A nanobody against a putative pre-16S rRNA nuclease

A loop valine, the first in a run of valines leading into a strand, sits at the heart of this site on a putative pre-16S rRNA nuclease from a Thermoleophilia bacterium. Nearby lie helices and an acidic N-terminus. All structures and rankings here are computed predictions of binding, not measurements.

Target: MADDPAWSEGRVLALDFGAKRTGVAVSDPTGVVVRPLEIVPKANTSDGLRTISDLIIEHDVTHIVVGLPTGLGGDETKQTAQARSFAARLRQSVTIPVSLHDERFTSKLADYTRAVTGSVASRDSLAACHVLESWMEAQRT

Starting nanobody: DVQLVESGGGLVQPGGSLRLSCAASESGWIILRLAWYRQGPGEQRELVAVIWLSGSAKYADSVKGRFTISRDNAKNMVYLLMSNLRPEDTAVYYCNRGSGSPWGQGTQVTVSS

Numbering is sequential along each chain, not by an antibody scheme. Mutations always belong to the binder, whose CDR1 initially pairs backbone to backbone with target V32 and V34.

Trial 1 is S54N+G98K. S54 in CDR2 grazes target E133 and E137, and G98 in CDR3 grazes D3. The variant ranks worse than the start and has no reliable pose. Larger side chains may crowd these margins, though neither mutation is tested alone.

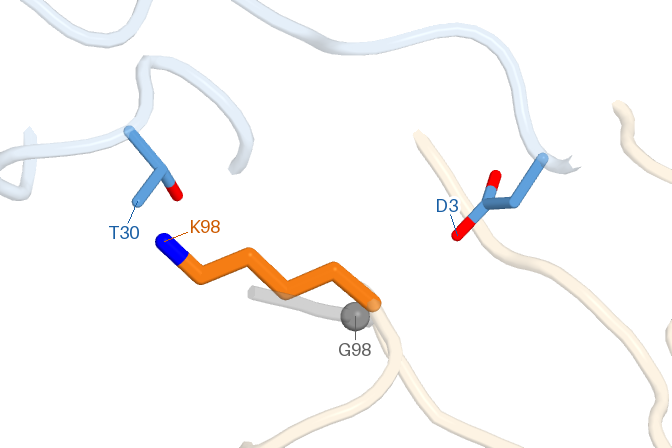
G98K overlaid on the earlier pose near target D3 and T30, with the old side chain gray, the new one orange and target residues blue. Only one of the repeated predictions is pictured each time, with dashes for its possible hydrogen bonds; the text goes by what most predictions agree on, which may be fewer bonds.

Trial 2 makes L32F, written here as L32→F, in CDR1. The leucine hydrogen-bonds through its backbone to target V32 and lies against V32, V33, V34, E133 and M136. This ranks worse, leaving the pose uncertain. A rigid ring probably fits poorly between the valines and the helix.

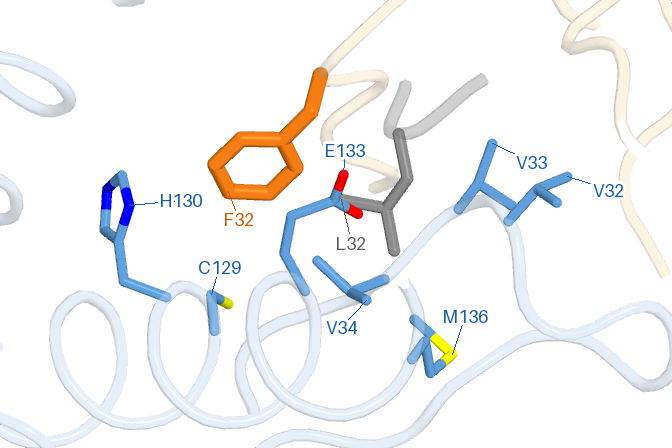
L32→F among target V32, V33, V34, E133 and M136.

In trial 3, R33→N replaces a CDR1 arginine that forms a salt bridge with target D3 and rests on V32. The design ranks far worse and cannot be placed confidently. Asparagine is short and neutral, so the lost charge pair is a likely cause.

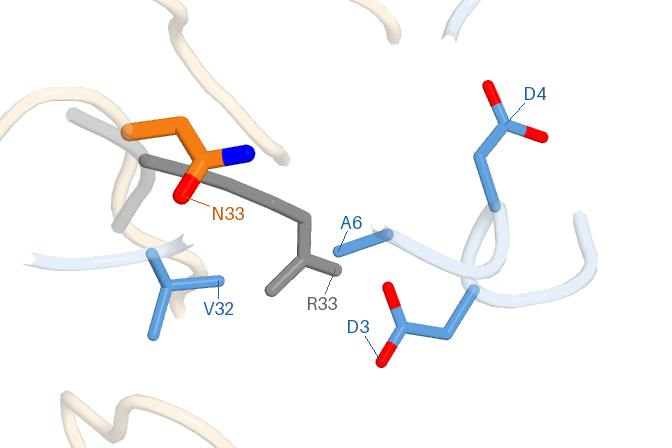
R33→N overlaid on the earlier pose, near target D3 and V32.

Trial 4 combines W29→F+W52→Y. W29 in CDR1 covers target V33, V34 and R35, while W52 in CDR2 leans on R140. A far worse ranking follows, with no dependable pose. Smaller rings may cover too little surface at either position or both.

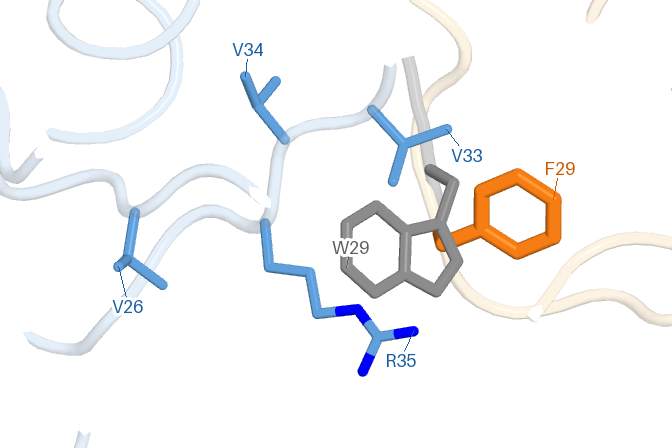
W29→F beside target V33, V34 and R35.

Trial 5, W29→Y+W52→H, alters the same tryptophans, which face the valine strand and R140. It ranks worse, and its placement is unresolved. Aromatic character alone seems insufficient, although the two positions remain confounded.

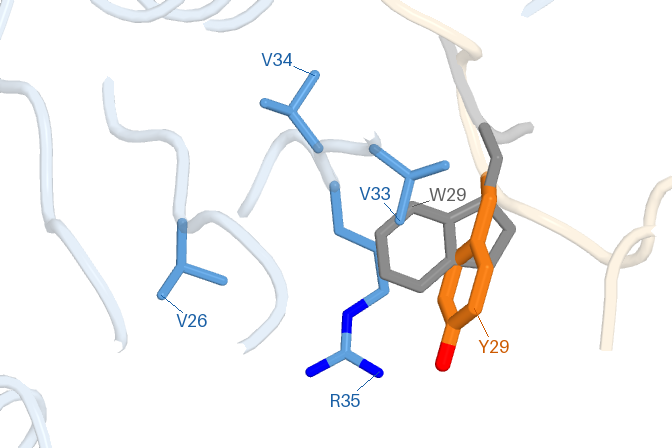
W29→Y beside target V33, V34 and R35.

Trial 6 introduces L53→R in CDR2, where leucine contacts target L109 and E133. The variant ranks far better and becomes the running best. The pose shifts, and the arginine lies against Y112 and E133, forming a salt bridge with the latter. It plausibly succeeds by keeping a nonpolar stem while offering the glutamate an opposite charge.

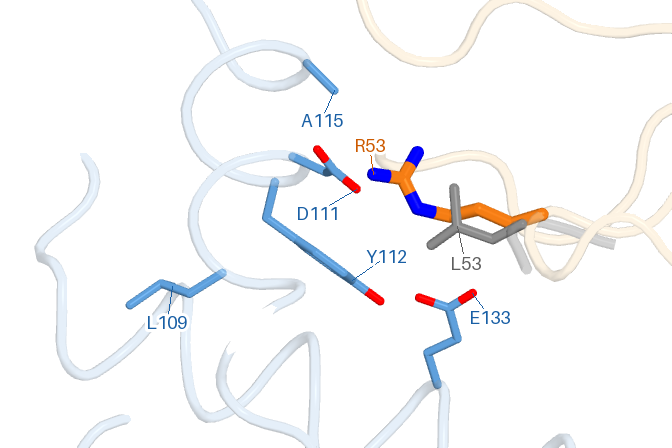
L53→R near target L109, Y112 and E133.

Trial 7 adds S27→V, at a CDR1 serine that brushes target T117 and G118. The ranking is essentially unchanged, so the serine stays. Valine meets G118 and binder I30 gains T117, but these contacts appear too peripheral to matter.

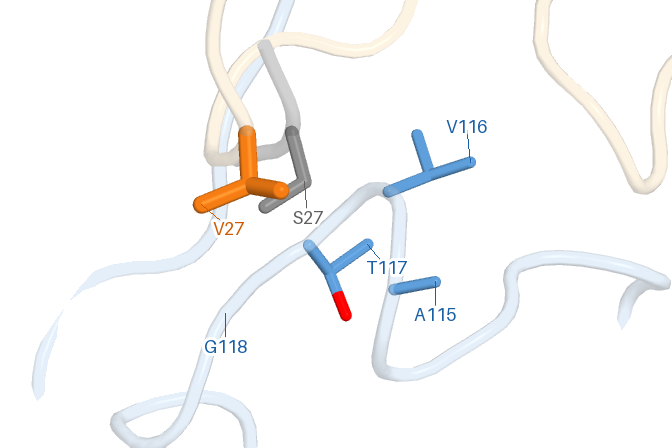
S27→V near target V116, T117 and G118.

Trial 8 changes CDR3 with R97→Y+S99→M. In the running best, R97 touches target V33 and S99 touches T30. The pair ranks better and is carried forward. Tyrosine keeps the V33 contact, methionine finds no consistent partner, and binder W52 gains A6. These contacts do not clearly explain the improvement or assign it to either mutation.

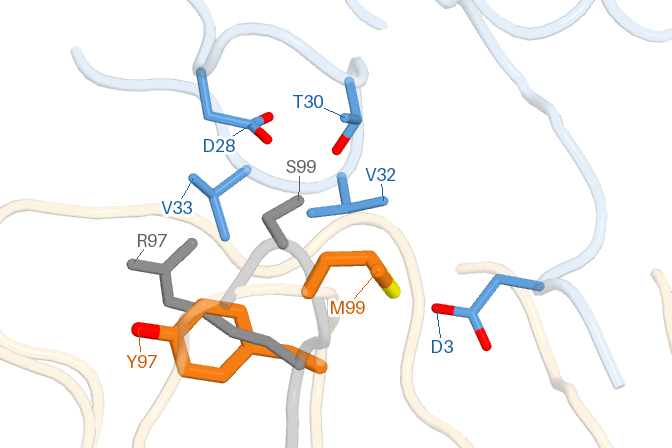
R97→Y+S99→M near target T30, V32 and V33.

Trial 9 is S54→K+Y97→N. The serine skims target E133, E137 and R140, and the tyrosine rests on V33. This variant ranks far worse, without a credible pose. Lysine may be too bulky beside the helix, or asparagine may cover the valine poorly.

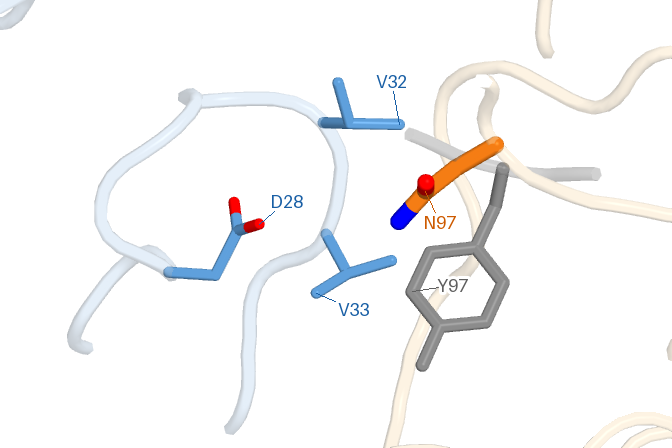
Y97→N near target D28, V32 and V33.

In trial 10, K58→N+M99→S replaces a CDR2 lysine that forms a salt bridge with target D4 and a methionine without a consistent partner. It ranks about level with the running best and is not kept. N58 hydrogen-bonds to D3, and S99 to D28 and T30; binder Y97 gains V32, while W52 loses A6. The gains and losses may simply cancel.

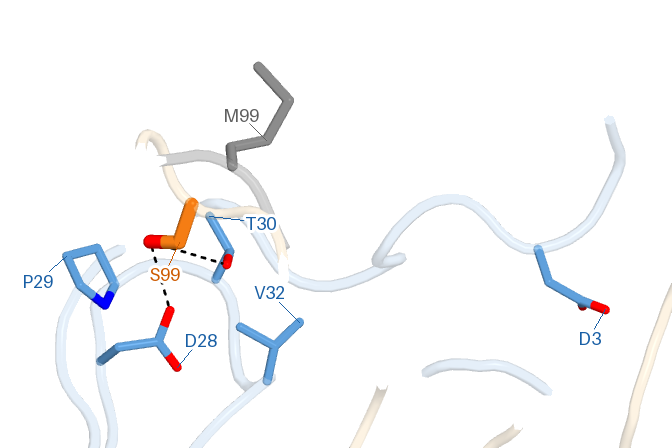
M99→S near target D28 and T30.

Trial 11 makes G28→L+Y97→N. G28 in CDR1 lightly contacts target V34, R35, P36 and V116, while Y97 sits on V33. The result ranks far worse, and no pose is well supported. Leucine may obstruct a close approach, but Y97→N also accompanied the decline in trial 9.

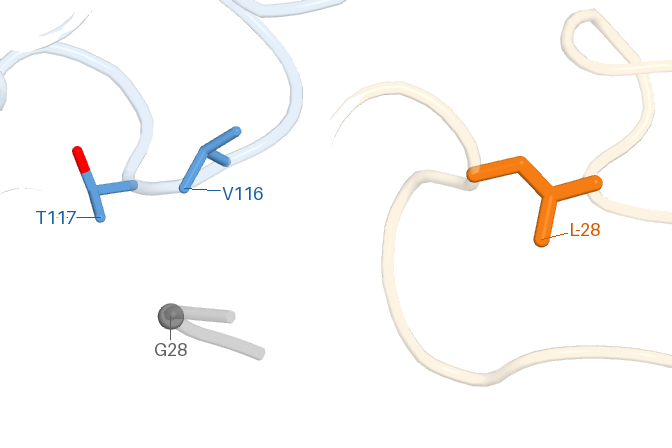
G28→L overlaid on the earlier pose, near target V116 and T117.

Trial 12, G28→L+Y97→W, alters the same glycine beside the target strand and the same tyrosine over V33. It too ranks far worse, with an uncertain pose. A large ring at 97 offers no rescue, so suspicion falls on the shared leucine, perhaps for want of room or backbone flexibility. Tryptophan could carry its own penalty.

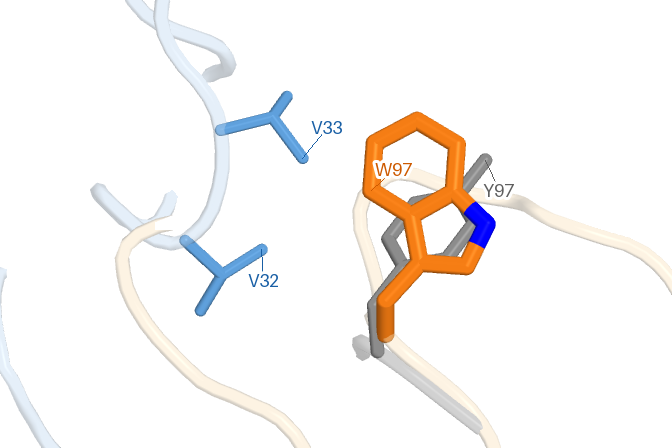
Y97→W overlaid on the earlier pose, near target V32 and V33.

Trial 13 applies Y97→R+S101→G, where the tyrosine contacts target V33 and the serine has no lasting contact. The design ranks better and takes over as the running best. The restored arginine lies across V32 and V33 and forms a salt bridge with D28, while G101 remains unengaged. Binder L47 gains D3, A60 gains M1 and M99 gains P5, as L32 loses M136. The charge pair may help, and glycine may let the loop settle, but their effects are not separated.

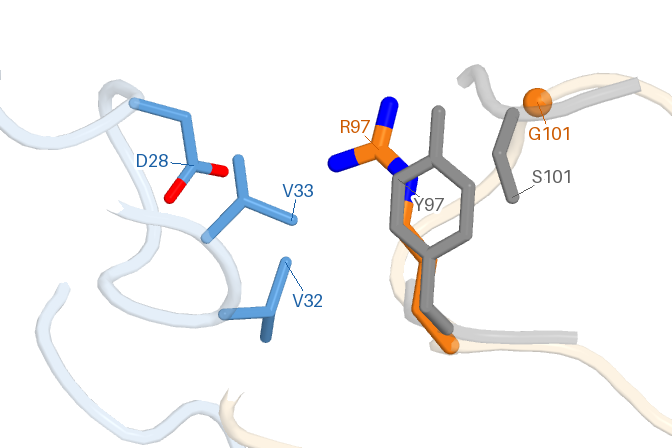
Y97→R+S101→G with target D28, V32 and V33.

Trial 14 is W52→D+R53→G. The tryptophan contacts target A6 and R140, and the arginine lies along Y112 while pairing with E133. The ranking is far worse, and the binder has no convincing placement. Together the mutations remove much of CDR2's contact surface and put negative charge near an acidic helix, and either could account for the loss.

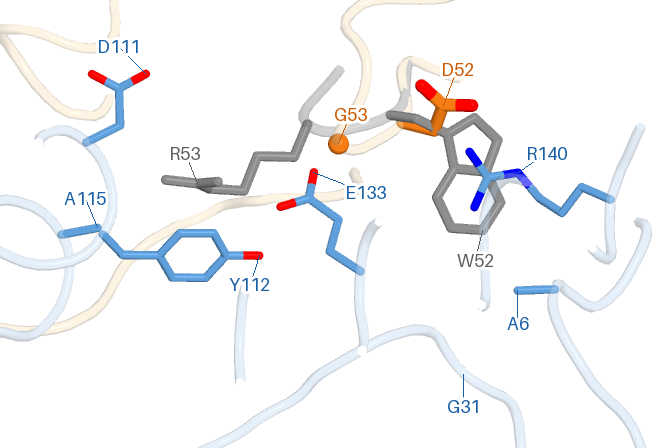
W52→D+R53→G overlaid on the earlier pose, near target A6, Y112, E133 and R140.

Trial 15 makes R33→N+R97→L. Both arginines touch target V32; R33 also pairs with D3, and R97 with D28 while covering V33. The variant ranks far worse and lacks a reliable pose. Neither salt bridge can survive, but R33→N was already damaging alone, so little is learned about leucine at 97.

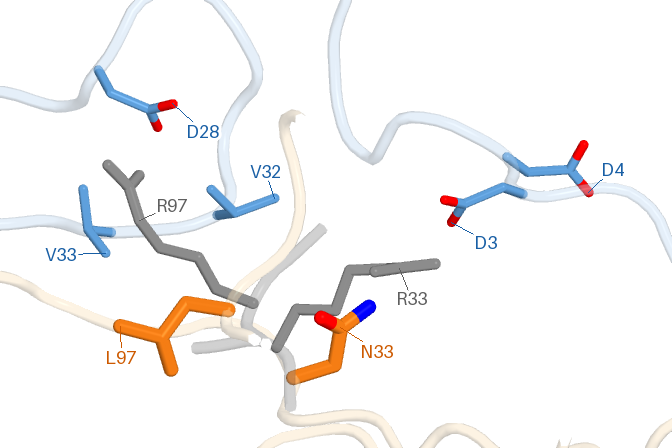
R33→N+R97→L overlaid on the earlier pose, near target D3, D28, V32 and V33.

The best design overall comes from trial 13 and carries L53→R+S99→M+S101→G. It ranks far better than the start, and its interface is predicted with confidence.

Final nanobody: DVQLVESGGGLVQPGGSLRLSCAASESGWIILRLAWYRQGPGEQRELVAVIWRSGSAKYADSVKGRFTISRDNAKNMVYLLMSNLRPEDTAVYYCNRGMGGPWGQGTQVTVSS

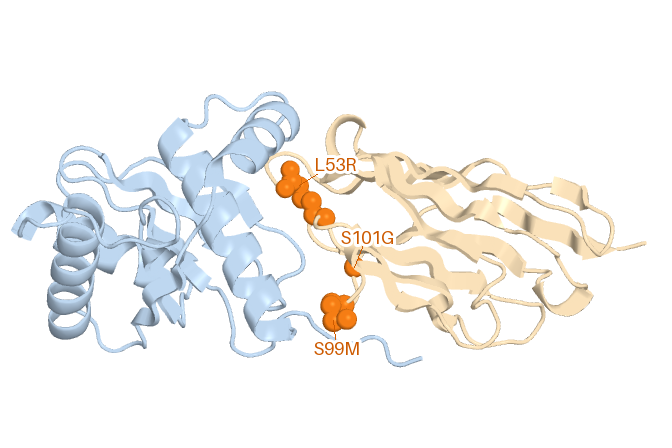
The final complex, with the target pale blue, the binder pale orange and side chains that differ from the start as orange spheres.

The predictions favor a binder that covers the target's valines and meets the surrounding acids with arginine. CDR1 supplies the core: I30 and L32 pair by backbone with target V34 and V32, while W29 and I31 add hydrophobic cover. Binder R33 toward target D3 and R53 toward E133 have the clearest support, each from a single mutation. Position 97 accepts tyrosine or arginine over target V33, and arginine also reaches D28. W52 rests against target R140, S54 hydrogen-bonds to E137, and framework Y37, L47 and A60 meet the target's N-terminus. Binder positions 27, 58 and 99 appear more permissive.

The predictions disfavor phenylalanine at binder position 32 and asparagine at 33. On weaker evidence from paired mutations, they also argue against enlarging G28, S54 or G98, shrinking W29 or W52, and placing asparagine at 97.